Changes to a nanobody against a Chloroflexota histidine kinase domain protein

The target is a signal transduction histidine kinase dimerisation/phosphoacceptor domain-containing protein from Chloroflexota.

Target sequence: MPDRTREEWQQRFQEAPDEELIRLLVHDLRGPLTGLISATRLLSTEQTNAEQIRELGQILHRAAHNMELILEAVLEQDRSRRSHLPDDHA

Starting nanobody, numbered sequentially along the chain: QVQLQQSGGGLVQAGGSLRLSCAASGRSFSFLTFGWFRQAPGKEREFVGGIRWRDGLTTYADSVRGRFTISRDDAKATVYLQMNSLKPEDTAVYYCATRRDLYIGSDPEDYDIWGQGTQVTVSS

A model of the two together, with the target as the first chain:
């Protein structure tokens, strides 16, 4: 299960002021990235039994799924913002 | 299945100290992360701090850094919140929570399993 639904992630980035969008993105990605790095390090460097491998796999999958949803939400917010900007090629 | 049982709250004067306990039962704790949250009346739950069971790494909200300490006791399968230099604004129901994870999340949505809550009241 991701930490938030697709709709909850979208609402979070819609509610953020435009000038804070990158800061929020970096903040929200930190947790999933830490989880990925930590879990892959353990799989690479430690003897793990089958149950531990499943648990680390679940941690990895949730982290990746959260990152996917976060990136989709920020991209959708960026597209929405661009659609309201004047077209200025000067 | 992990279950959490809290204890240790109560009434204390400003400047005093309390220790909260969060006893975990269940299977392996190696990949568990524990968080402490608090909720004052009329407010949303607020992150206080957390601990990663595997290596004891801790983190704290700015409002409590330097005053609160989180620790664990492997033999008792228990996480503690030591609260020192308590202020009236620390008055809240305190919750411990956990999830299988390797990072310490600061949002309630980062946690699956919650203790029952313990009232802490700090009088001036």
């Amino acid at each position: 299960m991701p930490d938030r639904t697709r709709e909850e992630w979208q609402q979070r980035f819609q509610e953020a002021p435009d000038e804070e969008l990158i800061r929020l993105l970096v903040h929200d990605l930190r947790g999933p990235l830490t989880g990925l790095i930590s879990a892959t390090r353990l799989l690479s460097t430690e003897q793990t039994n089958a149950e531990q491998i499943r648990e680390l796999g679940q941690i990895l999958h949730r982290a990746a799924h959260n990152m996917e949803l976060i990136l989709e939400a920020v991209l959708e917010q960026d597209r929405s913002r661009r659609s309201h900007l004047p077209d200025d090629h000067a | 299945q992990v279950q959490l049982q809290q204890s240790g709250g109560g009434l204390v004067q400003a400047g005093g100290s309390l220790r909260l306990s969060c006893a975990a039962s269940g299977r392996s704790f190696s990949f568990l992360t524990f968080g402490w949250f608090r909720q004052a009346p009329g407010k949303e739950r607020e992150f206080v701090g957390g601990i990663r069971w595997r290596d004891g790494l801790t983190t704290y909200a700015d409002s409590v850094r330097g005053r609160f300490t989180i620790s664990r006791d492997d033999a008792k399968a228990t996480v503690y919140l030591q609260m020192n230099s308590l202020k009236p604004e620390d008055t809240a129901v305190y919750y411990c929570a956990t999830r299988r994870d390797l990072y310490i999340g600061s949002d309630p949505e980062d946690y699956d399993i919650w203790g029952q809550g313990t009232q802490v009241t700090v009088s001036s």

The structures and all effects on binding are a prediction model's presumably reasonable guesses, and none has been measured.

The first variant makes the changes F31Y, D101Q and E109R. F31, in CDR1, rests against target L42, Q52, E55 and L56. In CDR3, D101 forms a salt bridge with target R62, and E109 grazes target D3 and R4. Set against the starting design, the variant shows superior predicted binding and becomes the template, the design on which further changes are made. Y31 also reaches target I59, while R109 pairs with target E8 and lies along the target's N-terminus. These gains apparently outweigh Q101's loss of the salt bridge.

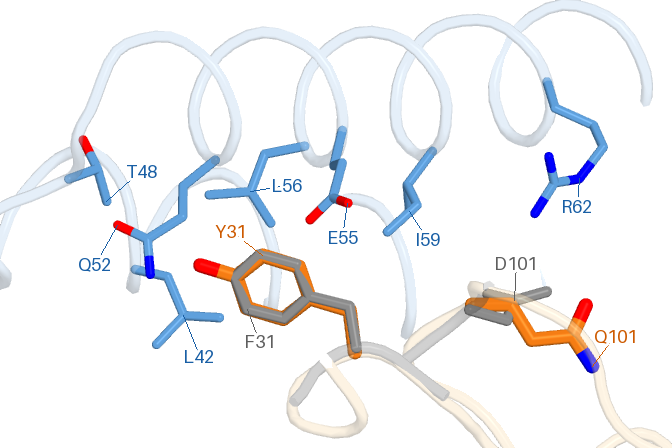
F31Y and D101Q near target L42, E55, I59 and R62, with old side chains gray, new ones orange and target residues blue. In every panel, a dashed line is a polar contact in that particular model; a bond that most other predictions lack is treated as absent in the text.

The next variant carries S28H, R52H and R109H. S28 brushes target E55, CDR2's R52 brushes target T34 and S38, and R109 bridges to target E8. The computed outcome is negative for binding. H28 gains a hydrogen bond to target E51, but H52 loses contact and H109 gives up the salt bridge, probably because histidine is shorter and mostly uncharged.

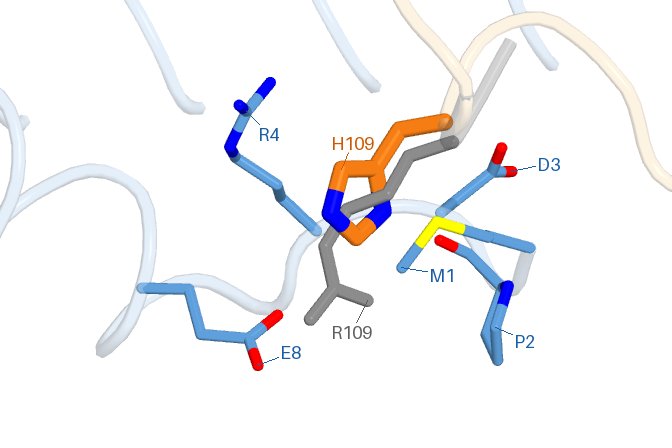
R109H near target M1, R4 and E8.

R100Q, Q101D and D110Q all fall in CDR3. R100 pairs with target E55 and touches I59, Q101 skims target I59 and R62, and D110 has no steady partner. Interaction with the target is predicted to be favoured, and this variant becomes the template. Q100 loses the salt bridge but keeps a backbone hydrogen bond to target R62, and D101 regains its pairing with that arginine. Q110 removes a negative charge near target D3, which may also help.

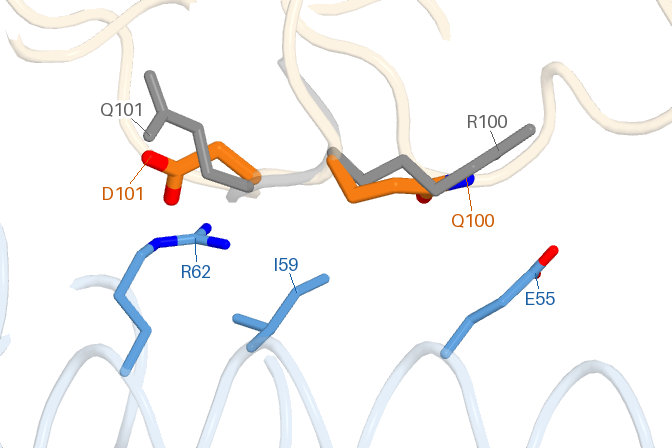
R100Q and Q101D near target E55, I59 and R62.

Q100W, R109Y and Q110R replace residues that touch target E55 and R62, R4, and, faintly, D3, respectively. The predicted result is a large loss relative to the template. The model cannot place the nanobody reliably, so no contacts explain it, although tryptophan may be too bulky at 100.

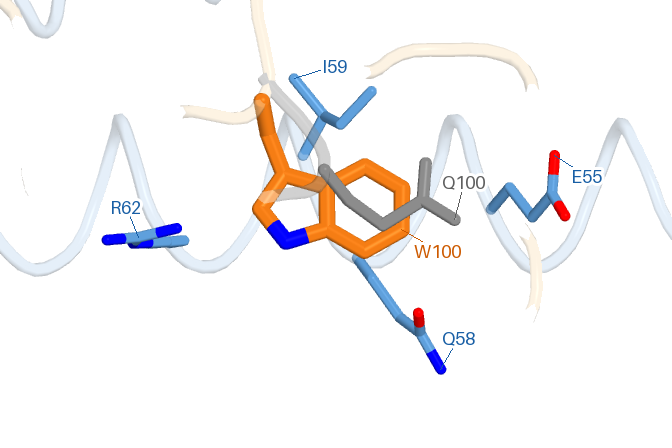
Q100W near target E55, Q58, I59 and R62.

Another variant combines S28I, L102N and Y103T. S28 now hydrogen-bonds to target E55. In CDR3, L102 nestles among target S38, A39, L42 and I59, and Y103 lies over target G31 and T34. The predicted grip loosens sharply, and no dependable binding arrangement emerges. Small polar side chains probably cover this largely nonpolar helical surface poorly.

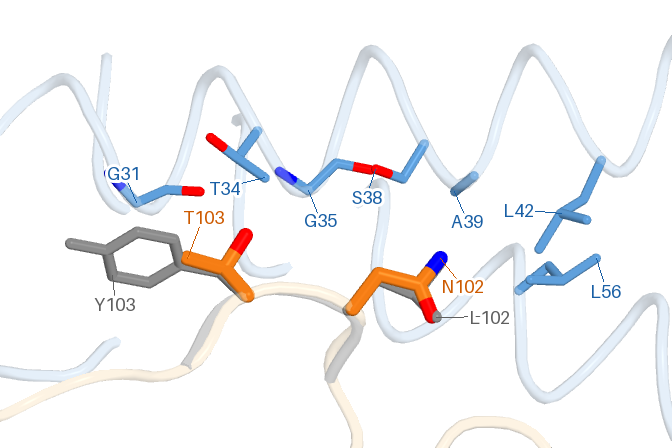
L102N and Y103T, laid onto the earlier design's pose, near target G31, T34, A39 and L42.

R99N, D101N and Y103S alter CDR3 alone. R99 bridges to target D3 and leans on target R62 despite their like charges, D101 pairs with that R62, and Y103 covers target G31 and T34. This variant is predicted to be a much weaker binder. N99 hydrogen-bonds to target R62, but the salt bridges and Q100's backbone bond disappear. S103 keeps its neighbours, though it presumably buries far less surface than a ring.

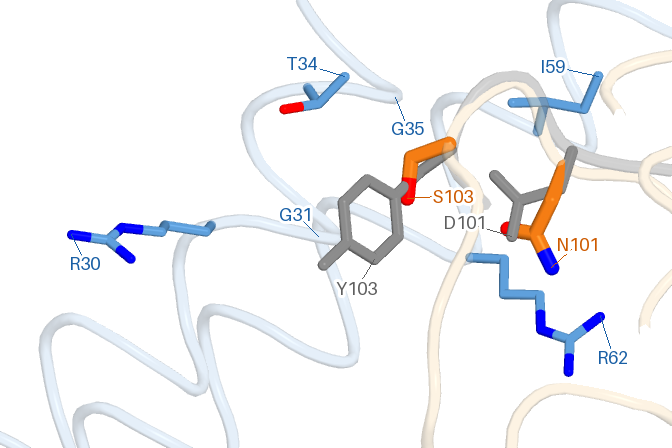
Y103S and D101N near target G31, T34 and R62.

With S28Q, Y31F and R109D, the affected contacts are S28's bond to target E55, Y31's seat around target L42 and L56, and R109's contact with target R4. Predicted binding is indistinguishable from that of the template, which stays. F31 keeps most of the seat, D109 pairs with target R4, and the binder's R27 pairs with target E51. These may offset the loss of S28's bond and of the salt bridge from binder R54 to target E46.

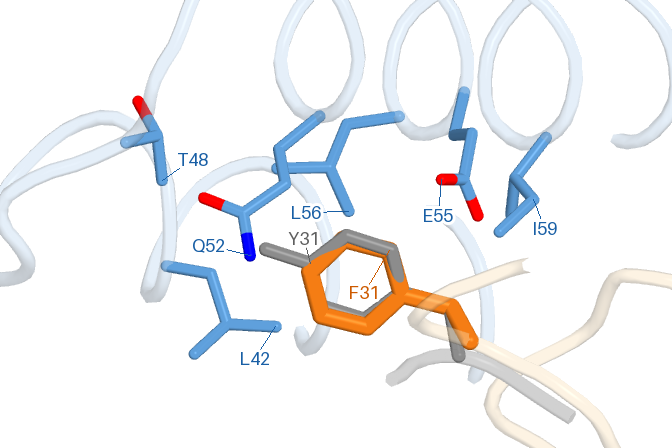
Y31F near target L42, Q52, E55 and L56.

S28Q, D101W and Y103I replace partners of target E55, R62, and G31 and T34, respectively. The computed outcome is strongly negative for binding, with no trustworthy pose. Since Q28 has just been tolerated, the CDR3 changes are the likelier cause: tryptophan cannot supply a negative charge, and isoleucine lacks a flat face to lay over glycine.

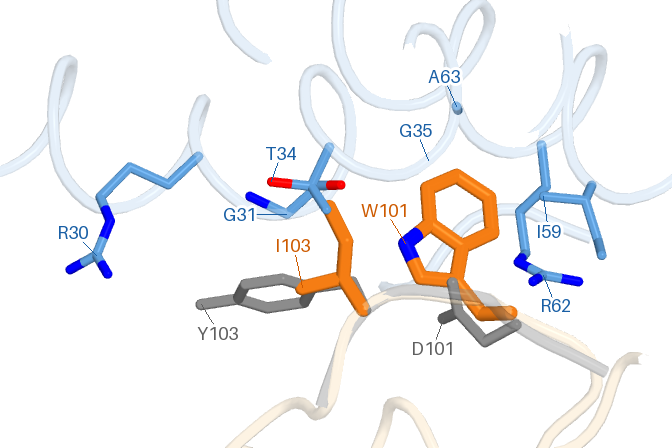
D101W and Y103I, laid onto the earlier design's pose, near target G31, T34 and R62.

D101N, L102R and Y103S rewrite the stretch that runs from target R62 across L42 and I59 to G31. Interaction is predicted to be heavily disfavoured, and the nanobody's position becomes uncertain. Arginine would bring charge into a hydrophobic patch just as the neighbouring acid and ring are removed.

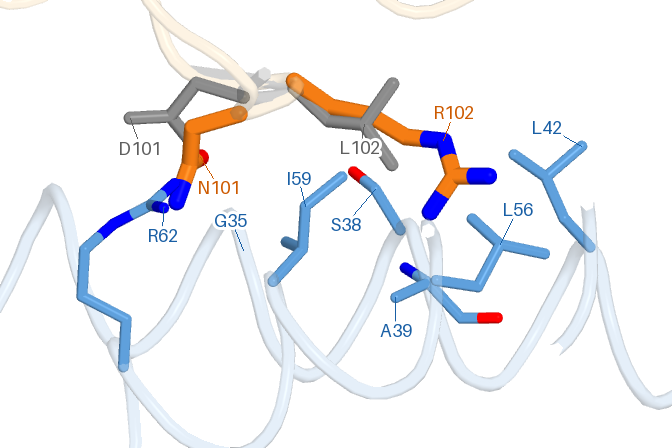
L102R and D101N, laid onto the earlier design's pose, near target A39, L42, I59 and R62.

Next come S30T, R99Y and Q100L. S30 grazes target Q52, R99 bridges to target D3 and touches R62, and Q100 meets target E55 and R62. The result is a predicted loss relative to the template. T30 loses contact, Y99 stays against target R62, and L100 touches target E55, Q58 and I59. That added packing seemingly cannot repay the lost salt bridges, both R99's and that of the unchanged D101.

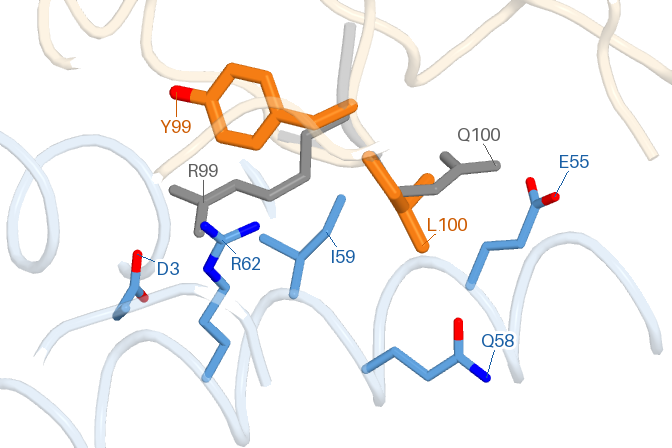
Q100L and R99Y near target D3, Q58, I59 and R62.

Y31V, L102Q and Y103D act on both residues that share target L42 and I59, and on the ring over target G31. The modelled grip loosens greatly, leaving no credible complex. Shrinking one hydrophobic side chain while making the others polar probably strips away the core of the interface.

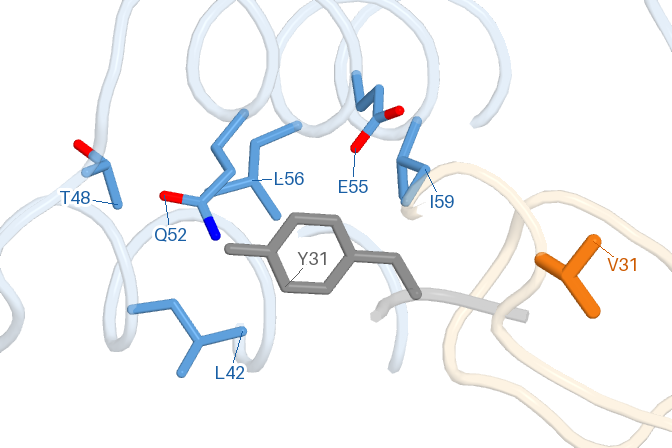
Y31V, laid onto the earlier design's pose, near target L42, L56 and I59.

In the variant with S28G, R52K and L102P, the old residues bond to target E55, brush target S38, and fill the patch around target A39 and L42, respectively. It is expected to bind far more weakly, and its placement is unresolved. Proline has less reach than leucine and may distort CDR3.

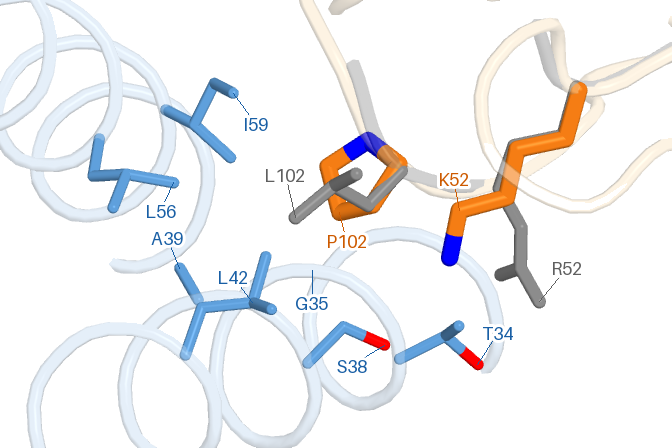
L102P and R52K, laid onto the earlier design's pose, near target S38, A39 and L42.

Y31A, D101A and R109L remove the ring beside target L42, the acid paired with target R62, and the arginine against target R4. Predicted binding is far inferior to the template's, again without a reliable pose. Position 101 has done without its charge before, so the missing ring is the stronger suspect.

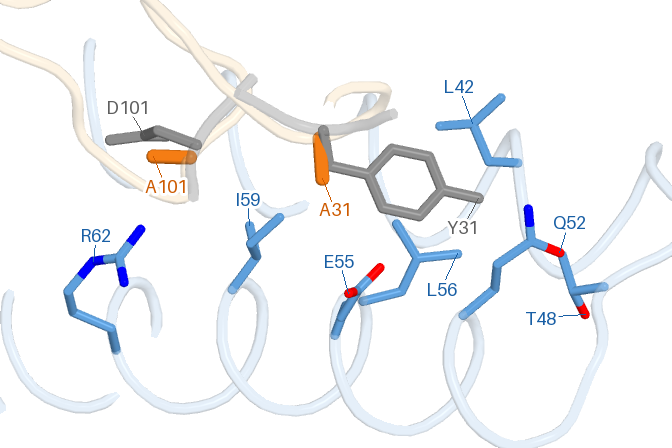
Y31A and D101A, laid onto the earlier design's pose, near target L42, L56 and R62.

S30G, Y31I and Q100K involve a light contact with target Q52, the ring spanning target L42 to I59, and the residue beside target E55. The computed outcome is markedly negative for binding. G30 makes no steady contact, and I31 retains only target E55 and I59. Although K100 gains a salt bridge to target E55, it apparently cannot make up for the lost reach to L42, Q52 and L56.

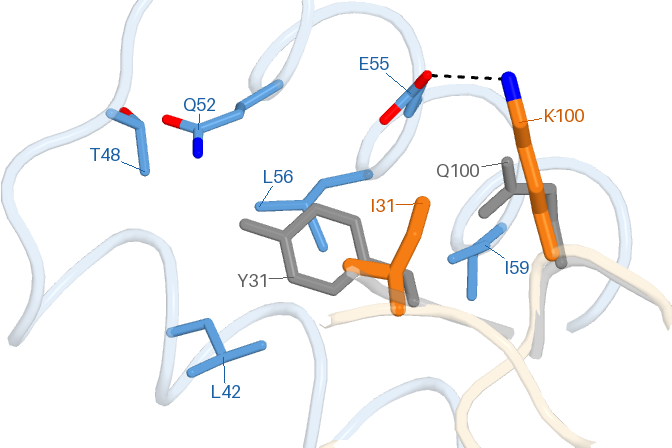
Y31I and Q100K near target L42, E55, L56 and I59.

S28I, Y31M and D107E change S28's bond to target E55, the same ring, and a CDR3 acid paired with target R4. Interaction is predicted to be strongly disfavoured, and the model settles on no clear arrangement. Methionine is hydrophobic but flexible, and may be a poor substitute for a broad, rigid ring.

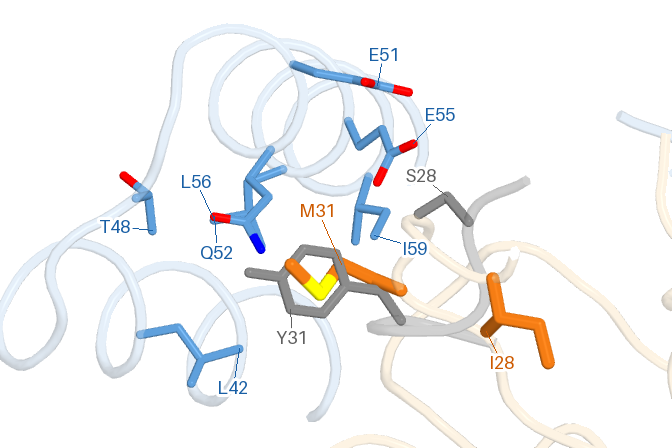
Y31M and S28I near target L42, E51, E55 and L56.

Another variant joins S28K and R54K with D107E. S28 bonds to target E55, CDR2's R54 touches target L42 and pairs with E46, and D107 pairs with target R4. The result is a predicted gain, making this the new template. K54 and E107 preserve their salt bridges. K28 has no steady partner, but nearby R27, F29 and S30 now engage target E51, E55 and Q52, respectively. A better-seated CDR1 may be the reason, though no single change can be credited.

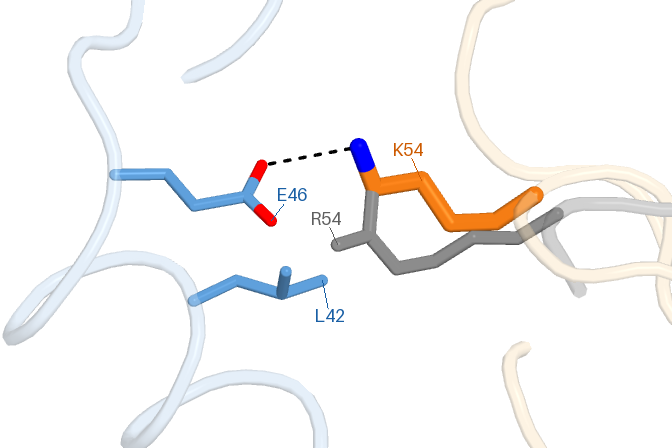
R54K near target L42 and E46.

F29Y, K54R and L102F alter residues that lie against target E55, pair with target E46, and fill the patch around target L42 and I59, respectively. The predicted grip neither tightens nor loosens, so the template stays. Y29 and R54 keep the old contacts, and F102 also reaches target L56, suggesting that this patch has room for a larger hydrophobic side chain.

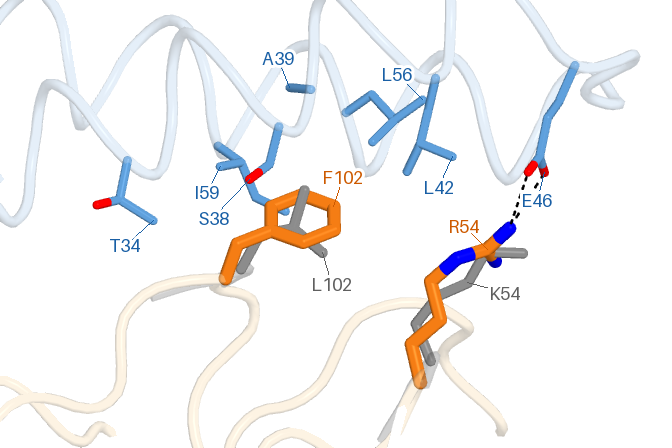
L102F and K54R near target A39, L42, E46 and L56.

Y31H, D101E and Y103R replace the ring by target L42 and L56, the acid at target R62, and the ring over target G31 and T34. The variant is predicted to be a far weaker binder, with no dependable pose. E101 keeps the charge, so the greater polarity at 31 and 103 seems the likelier cause.

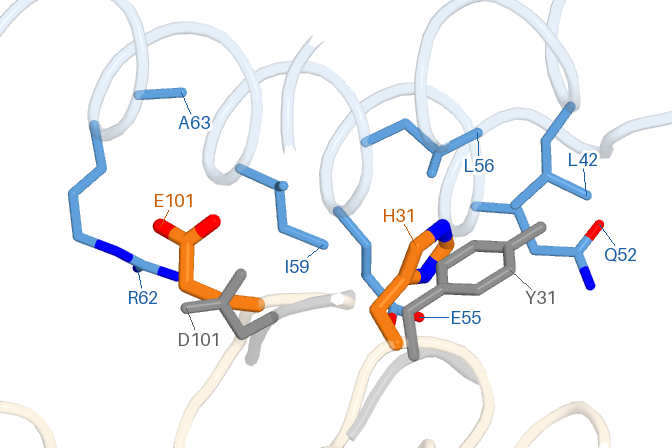
Y31H and D101E, laid onto the earlier design's pose, near target L42, L56 and R62.

Y31F, Q100R and E107D restore starting residues. Y31 sits against target L42, Q52, E55 and L56, Q100's backbone bonds to target R62, and E107 pairs with target R4. Predicted binding is inferior to the template's. These contacts all persist, and R100 adds a hydrogen bond to target Q58, so the contacts do not explain the decline.

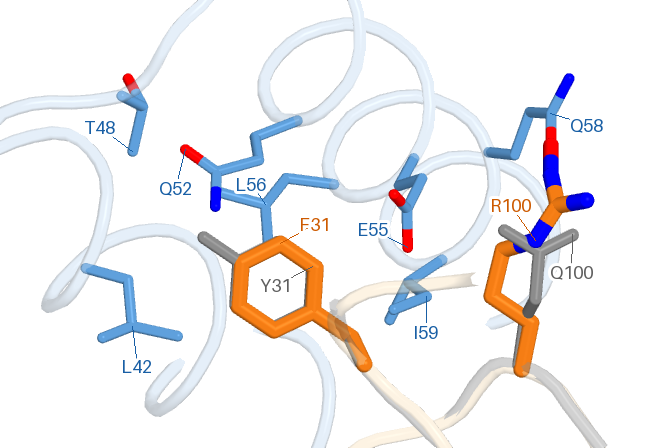
Y31F and Q100R near target L42, E55, L56 and Q58.

The best design overall is the template established with S28K, R54K and D107E, which also carries F31Y, R100Q, E109R and D110Q. It is predicted to bind far better than the start, with a confidently modelled interface.

Final sequence: QVQLQQSGGGLVQAGGSLRLSCAASGRKFSYLTFGWFRQAPGKEREFVGGIRWKDGLTTYADSVRGRFTISRDDAKATVYLQMNSLKPEDTAVYYCATRQDLYIGSEPRQYDIWGQGTQVTVSS

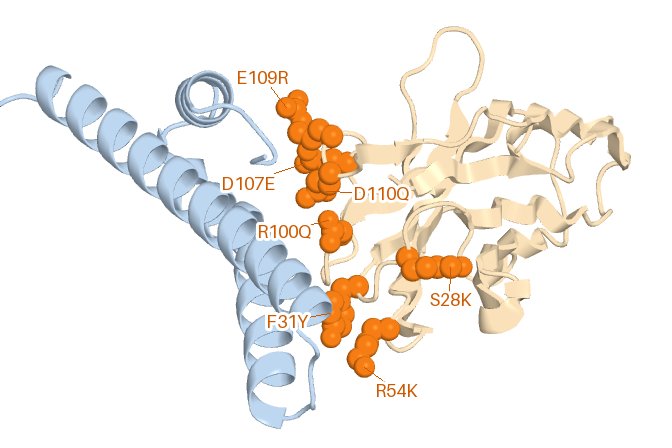
The whole final complex, with the target pale blue, the binder pale orange and side chains that differ from the start shown as orange spheres.

The predictions favour a hydrophobic core at binder positions 31, 102 and 103, with the caution that every variant changes several residues together. Position 31 suits tyrosine, or possibly phenylalanine, against target L42 and L56. Position 102 suits leucine or phenylalanine between target A39, L42 and I59. Position 103 suits tyrosine over target G31 and T34, and every variant replacing it fares far worse.

Around that core, the predictions favour matched charges: binder R27 with target E51, lysine or arginine at 54 with target E46, R99 with target D3, D101 with target R62, E107 with target R4, and R109 with target E8. Neutral glutamine serves at 100 and 110. They argue against non-aromatic residues or histidine at 31, polar residues or proline at 102, and giving up core packing for an extra salt bridge.